Designing a nanobody against the UPF0122 protein KQ78_00740

The starting design was a 114-residue nanobody that sat against two helices and an adjoining loop of its target, the UPF0122 protein KQ78_00740 from Candidatus Izimaplasma. All structures and outcomes here came from computer prediction, and none was measured in an experiment.

Target sequence: MDILEKALGIIELYDLYQALLTDKQKEYFESYYFDNFSITEISENMNVSRNAIHDQLKKTVNKLNDFEEKLNLKRLGKERKNIINKLIDVSKDEEVIGLLTELKKVE

Starting nanobody: QVQLQESGGGLVQAGGSLRLSCAASGSTDFRYIPGWYRQAPGKQREFVAISIAQVQYLAGSVKGRFTISRDNAKNTVYLQMNSLEPEDTAVYYCNVYHDGQDYWGQGTQVTVSA

A model of the two together, with the target as the first chain:
Amino acid sequence: MDILEKALGIIELYDLYQALLTDKQKEYFESYYFDNFSITEISENMNVSRNAIHDQLKKTVNKLNDFEEKLNLKRLGKERKNIINKLIDVSKDEEVIGLLTELKKVE
Amino acid sequence: QVQLQESGGGLVQAGGSLRLSCAASGSTDFRYIPGWYRQAPGKQREFVAISIAQVQYLAGSVKGRFTISRDNAKNTVYLQMNSLEPEDTAVYYCNVYHDGQDYWGQGTQVTVSA
Repeated sequence: MDILEKALGIIELYDLYQALLTDKQKEYFESYYFDNFSITEISENMNVSRNAIHDQLKKTVNKLNDFEEKLNLKRLGKERKNIINKLIDVSKDEEVIGLLTELKKVE
Repeated sequence: QVQLQESGGGLVQAGGSLRLSCAASGSTDFRYIPGWYRQAPGKQREFVAISIAQVQYLAGSVKGRFTISRDNAKNTVYLQMNSLEPEDTAVYYCNVYHDGQDYWGQGTQVTVSA
């Protein structure tokens, strides 16, 4: 089922690219996705219309997708982790495994 | 640092219900994506439920019987389990995703007798 993967993908893009978003974009995104507030609750808490919040969330997700289309940090990171994991699986050298484990923590 | 403590497990007859609770502590940041996983003896840990942006996602085997929820005021995540079957017998683990990291509880045993 790709529906869950799409939702997790949005969260992953946020983790990668949030430094490129404005503080307001982050505040709406985090309230909705991480704090689990409904659009109605965000509207009441921030005294902003529901349509404005919905539009801002949509624009933020589109911007995250655009960043990934251009920068590929998610795709390339996943490819690197896959290769590192395969190297760890086949390696018999404890020093090499140690270095690969350290490399995997670098992101 | 996030610490998770599950409760509410136990022994129940088939067809019964249980509610698991997971209390989160150690961080005042409520930016978590909560989930539940389970592990039956001799099997790998498997996905049960996750909640993202007011939408719950459930494994097919528990869809319609289980519900995930959270209470932000209590910093607590719940798994409501209805119409329990012997196949639901497992250790259930609370999980939260926060800042790119998964945090796990110690687990609570659920046993469903025929």

Residues are numbered sequentially along each chain, without an antibody numbering scheme. The binder's CDR2 covered a largely hydrophobic surface: Ile52 lay against target Ala7, Leu8 and Tyr33, Ala53 against target Tyr32 and Tyr33, and Tyr57 across target Ile3, Leu4 and Ala7. Binder Gln54, Arg70 and Asn72 hydrogen-bonded to the target backbone between Phe34 and Asn36. In CDR1, Arg31 formed a salt bridge with target Glu30, while Ile33 rested on target Ile11 and Phe34. From CDR3, Tyr97 reached target Ile11 and Asp15. Each mutant was made from, and compared with, the best design up to that point, called the working design.

The first mutant, F30I with Y97T, gave a predicted loss. Binder Tyr97 had laid its ring on target Ile11 and hydrogen-bonded to Asp15, whereas the shorter threonine kept neither contact. Binder Phe30 had only grazed target Asp35, so position 97 was the likelier cause. The starting design was kept.

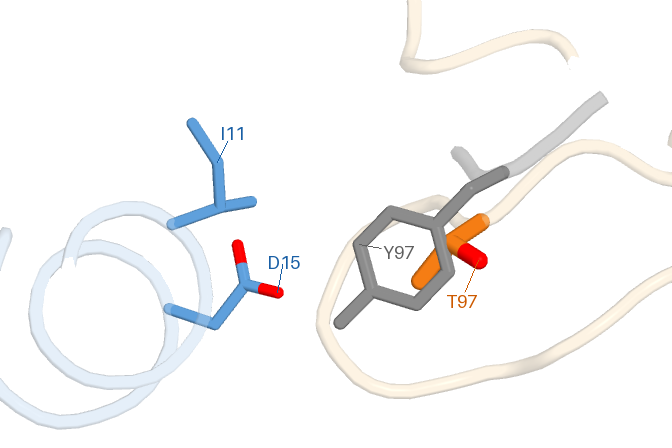
Y97T is shown beside target Ile11 and Asp15, with the old side chain gray, the new one orange and the target's residues blue. Each close-up shows one of several predicted models, with close polar atoms joined by dashes; the text counts only contacts that most of the models share.

Y57F with G100M was disfavored by the calculation. Without its hydroxyl, the ring at binder position 57 stayed on target Ile3 and Leu4 but left Ala7. Methionine at 100 lay against target Asp15, which glycine had scarcely reached, though a nonpolar side chain offers a carboxylate little. Either mutation could have been responsible.

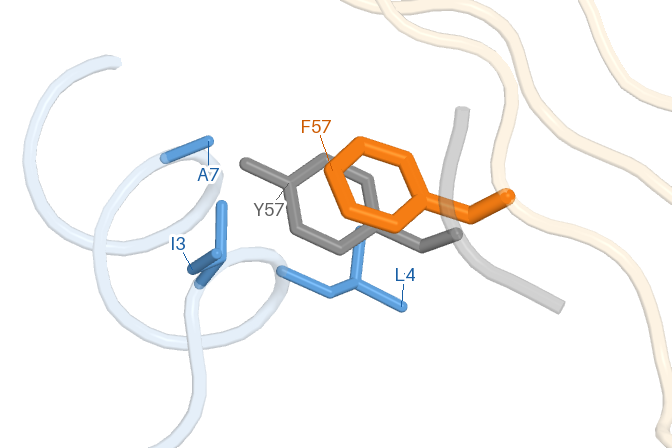
Y57F is shown with target Ile3, Leu4 and Ala7.

With Y32L and G100I, the modelled interaction got weaker. Binder position 32 only brushed target Phe34, as either tyrosine or leucine. Binder Ile100 gained contact with target Asp15 and Leu16, plus a hydrogen bond from its backbone to Asp15. These added contacts did not explain the loss.

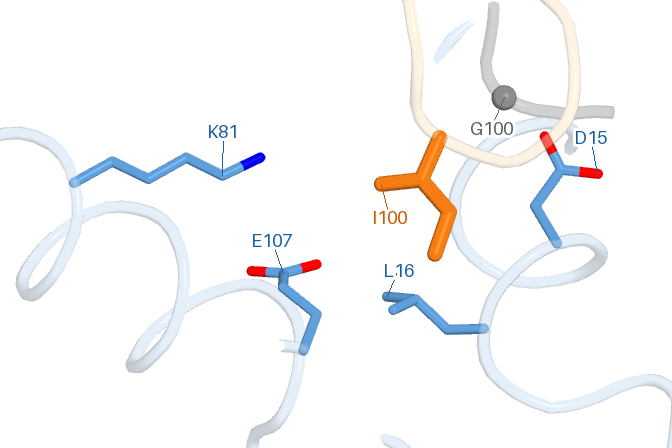
G100I is shown with target Asp15, Leu16, Lys81 and Glu107.

H98R with G100R produced a predicted gain. Binder His98 had made no lasting contact, but the longer, positively charged arginine formed a salt bridge with target Glu30 and lay against Phe34. Binder Arg100 rested on target Asp15, and the backbone of binder Ala53 gained a hydrogen bond to target Asn36. Added positive charge plausibly suited this acidic surface, even though binder Asp99 now sat near the like-charged target Asp15. This mutant became the working design.

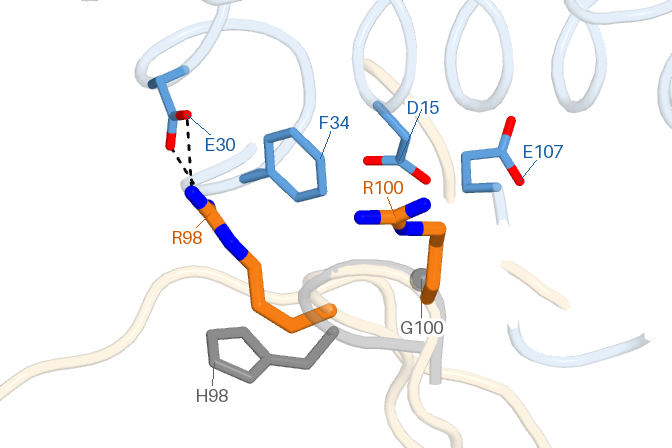
H98R and G100R are shown with target Asp15, Glu30, Phe34 and Glu107.

Y32F with I33Y was computed to be strongly unfavorable. Binder position 32 remained marginal, and the new tyrosine at 33 met target Ile11 and Phe34, as isoleucine had. Around it, however, binder Arg31 lost the salt bridge it had by then formed with target Glu27, binder Ile52 left target Tyr33 for Ile11, and binder Tyr97 came off target Ile11. The bulkier ring may have displaced its neighbors.

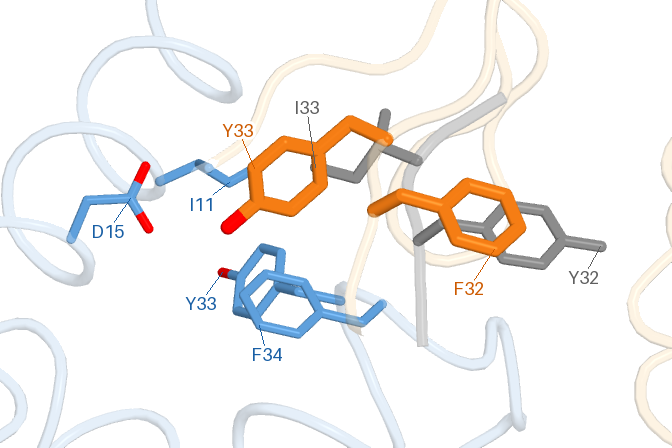
I33Y and Y32F in the binder are shown with target Ile11, Asp15, Tyr33 and Phe34.

A large predicted loss followed R31A with Y57F. Binder Arg31 had formed salt bridges with target Glu27 and Asp35. Alanine touched target Glu30 and Phe34 but had no charge to offer. Phe57 again left target Ala7, and binder Phe47 and Ile50 came away from target Leu4. A new salt bridge between binder Arg70 and target Asp35 evidently did not compensate.

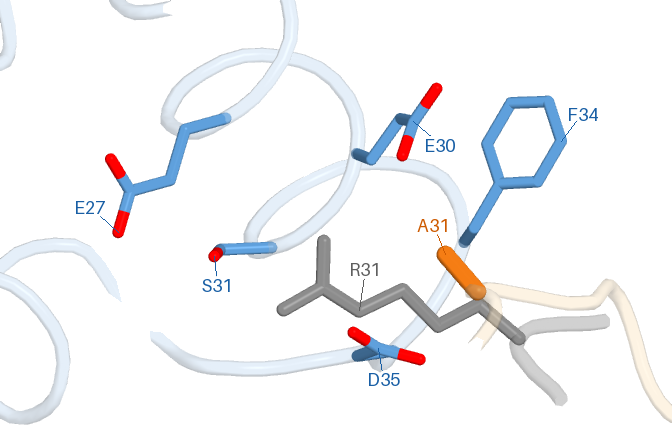
R31A is shown with target Glu27, Glu30, Ser31, Phe34 and Asp35.

A53W with Y57F was heavily disfavored by the calculation. The nanobody could no longer be placed reliably on the target, so no new contacts could be read. Binder Ala53 had fitted against target Tyr32 and Tyr33, with its backbone bonded to Asn36, and an indole ring was probably too large for that space.

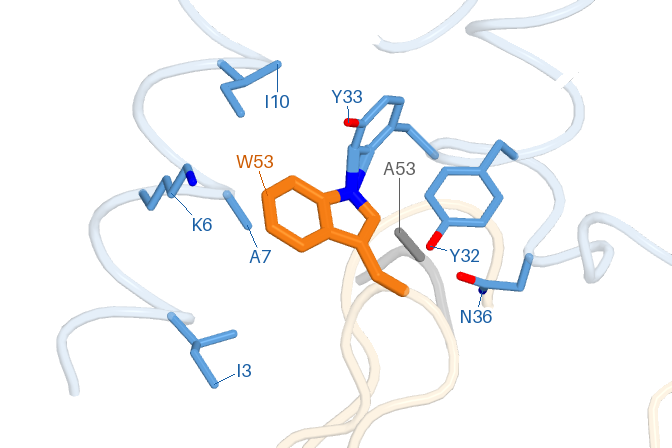
A53W is shown among target Ile3, Ala7, Tyr32, Tyr33 and Asn36.

The modelled interaction got much weaker with S51D and R98W. Tryptophan at binder position 98 kept neither arginine's salt bridge to target Glu30 nor its contact with Phe34. Aspartate at 51 hardly reached target Asn36, like serine before it, but brought negative charge toward an acidic target. Binder Asn72 also lost its hydrogen bond to the backbone of target Asp35. Both mutations made the binder more negative, which may have contributed.

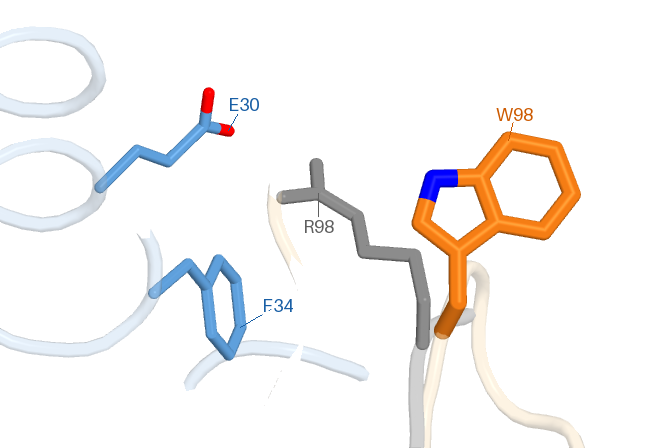
R98W is shown with target Glu30 and Phe34.

A53F on its own was predicted to be very harmful. As with tryptophan, the snug fit of binder Ala53 against target Tyr32 and Tyr33 gave way to a complex that could not be modelled with confidence. Here the result belonged to position 53 alone, which supported the inference that the site had no room for a ring.

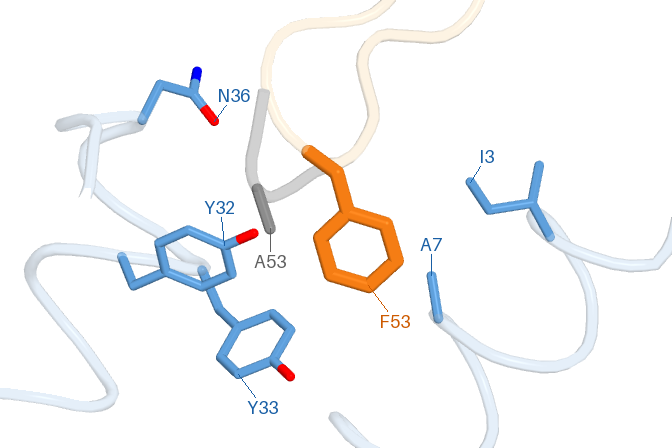
A53F is shown among target Ile3, Ala7, Tyr32, Tyr33 and Asn36.

R31K with Y97F was computed to be unfavorable, although both mutations were conservative. Lysine kept the salt bridge to target Asp35 but not the one to Glu27, perhaps because its amine spans less than arginine's broad guanidinium group. Phenylalanine lacked the hydroxyl that had bonded to target Asp15, and its ring only skimmed target Ile11. Each removed a polar contact, so the loss could not be assigned to one.

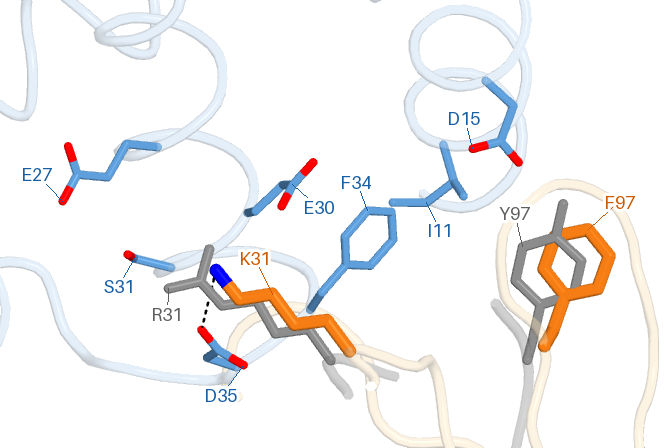
R31K and Y97F are shown with target Ile11, Asp15, Glu27, Glu30, Phe34 and Asp35.

I33W with I50G was predicted to be harmful. Binder Trp33 kept the contacts with target Ile11 and Phe34 and added a hydrogen bond to the backbone of target Tyr33, while glycine at 50 gave up target Leu4. The nanobody shifted, and its Arg31 lost the salt bridge to target Glu27 and its close fit against Glu30 and Asp35. As with tyrosine, a large ring at 33 coincided with disruption nearby.

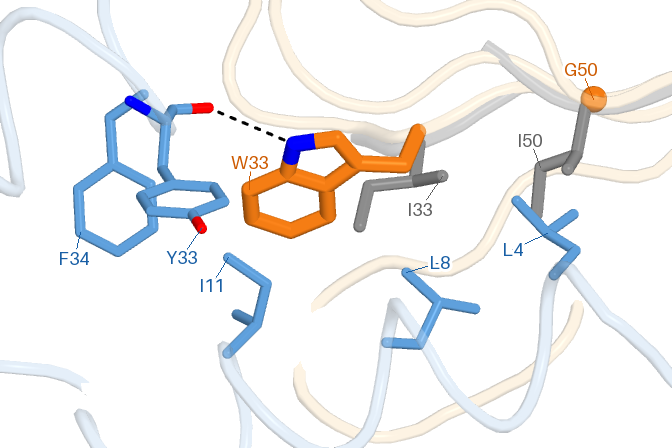
I33W and I50G are shown with target Leu4, Leu8, Ile11, Tyr33 and Phe34, with the old binder laid onto the new pose.

R100T was predicted to be harmless, leaving the modelled interaction about the same. Threonine rested on target Asp15 as arginine had, so a positive charge at binder position 100 appeared dispensable. This hinted that Arg98 had supplied the more useful charge in the earlier pair. The working design retained Arg100.

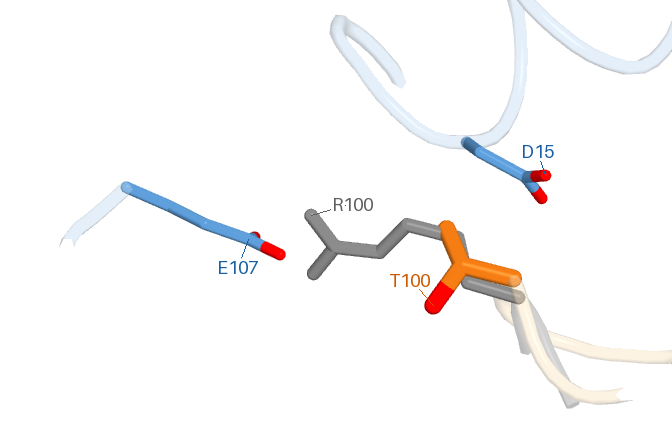
R100T is shown with target Asp15 and Glu107.

A53G was favored by the calculation. Removing the methyl group gave up side-chain contact with target Tyr32 and Tyr33, but binder Gly53 formed a main-chain hydrogen bond with the backbone of target Tyr33 and kept the bond to Asn36. Binder Ile52 gained target Ile11, and binder Gln54 traded some contact with target Asn36 for Tyr32. Glycine probably let the backbones approach more closely, consistent with the poor showing of rings here. The mutation was carried forward.

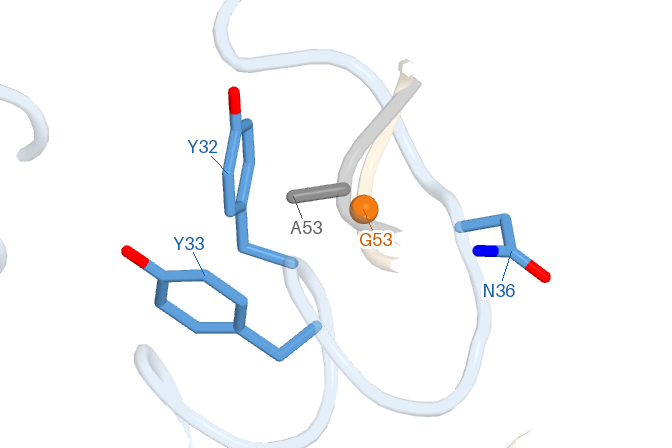
A53G is shown with target Tyr32, Tyr33 and Asn36.

With S51A and Y57H, the modelled interaction got stronger. The backbone of binder Ala51 hydrogen-bonded to target Asn36, which serine had hardly reached. The smaller His57 touched only target Leu4, giving up Ile3 and Ala7, and binder Phe47 and Ile50 left Leu4. In exchange, binder Val55 met target Ile3 and binder Asn72 met target Phe37. CDR2 seemed to have settled toward the target loop, though neither mutation could be credited alone. Both entered the working design.

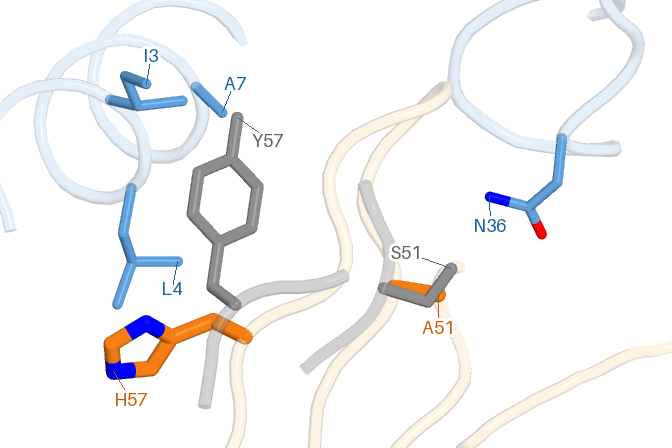
Y57H and S51A are shown with target Ile3, Leu4, Ala7 and Asn36.

H57Y with R98H, which restored two starting residues, brought a large predicted loss. Binder Tyr57 regained target Ile3 and Ala7, but His98 lost target Glu30 and Phe34. Although binder Arg31 took up a salt bridge with Glu30, the backbones of binder Ala51 and Gly53 both let go of target Asn36. Broader hydrophobic coverage apparently did not make up for these losses.

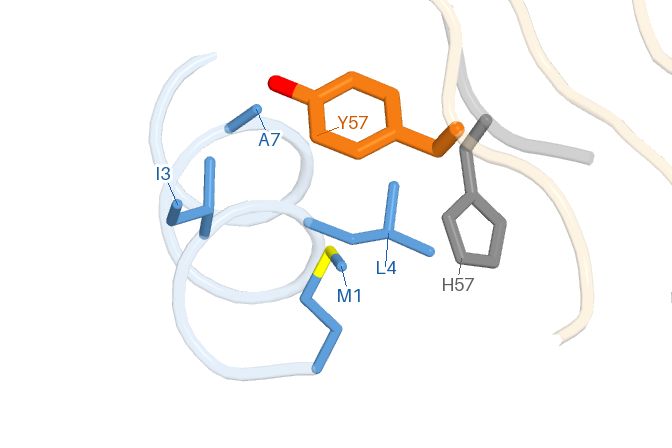
H57Y is shown with target Met1, Ile3, Leu4 and Ala7.

The calculation disfavored I50T with V55A. Binder position 50 was now only at the fringe of target Leu4, with either side chain. Shortening binder Val55 removed its hydrophobic contact with target Ile3, the more evident cost, and binder Arg98 also slipped off target Phe34.

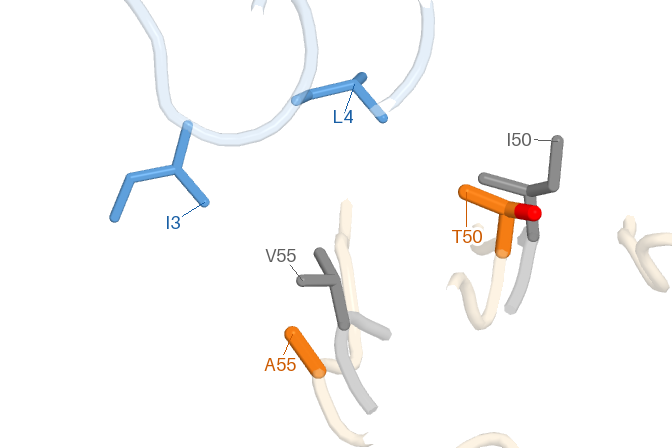
V55A and I50T are shown with target Ile3 and Leu4.

G53A with R100G was computed to be highly unfavorable. No dependable placement of the nanobody remained, where binder Gly53 had bonded to target Tyr33 and Asn36 and binder Arg100 had rested on target Asp15. The restored methyl may have crowded CDR2 in its new position. Yet the starting design had accommodated both Ala53 and Gly100, so the contacts did not fully explain the size of the loss.

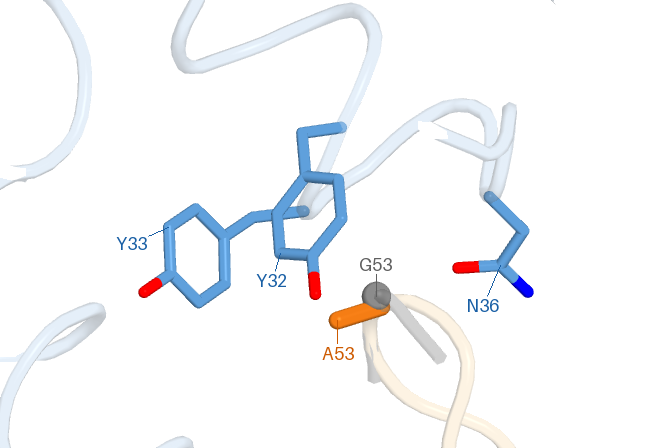
G53A is shown with target Tyr32, Tyr33 and Asn36.

The best design overall carried S51A, A53G, Y57H, H98R and G100R. Its interface was modelled with confidence, and the calculation favored it far above the starting design.

Final nanobody: QVQLQESGGGLVQAGGSLRLSCAASGSTDFRYIPGWYRQAPGKQREFVAIAIGQVQHLAGSVKGRFTISRDNAKNTVYLQMNSLEPEDTAVYYCNVYRDRQDYWGQGTQVTVSA

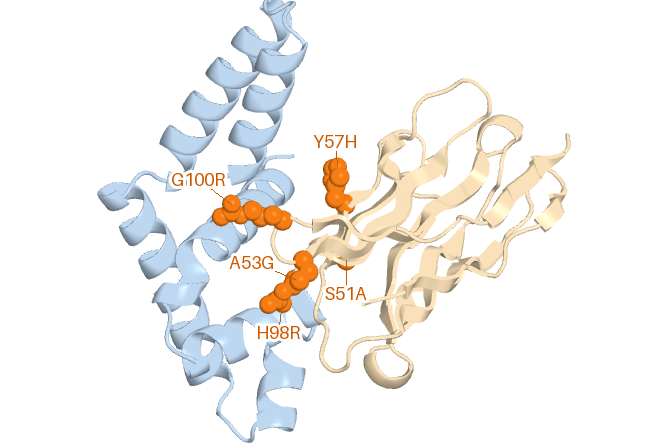
The whole final complex is shown with the target pale blue, the binder pale orange and the side chains that differ from the start as orange spheres.

Taken together, the predictions favored a binder that brought its backbone close to target Tyr33 and Asn36 and its positive charges to target Glu27, Glu30 and Asp35. The clearest preference was for glycine at binder position 53. Arginines at 31 and 98, alanine at 51 and histidine at 57 were also favored, although these were only tested in paired mutations. Medium-sized aliphatic side chains at binder positions 33, 52 and 55 covered target Ile3, Ala7, Leu8, Ile11 and Phe34, while tyrosine at 97 supplied both a ring for target Ile11 and a hydroxyl for Asp15. Binder Gln54, Arg70 and Asn72, never varied, held the target backbone from Phe34 to Phe37, and position 100 accepted threonine as readily as arginine. The predictions argued most clearly against aromatic bulk at 53 and, less directly, against large rings at 33, replacing Arg31, Tyr97 or Arg98, shortening Val55, and adding negative charge at 51.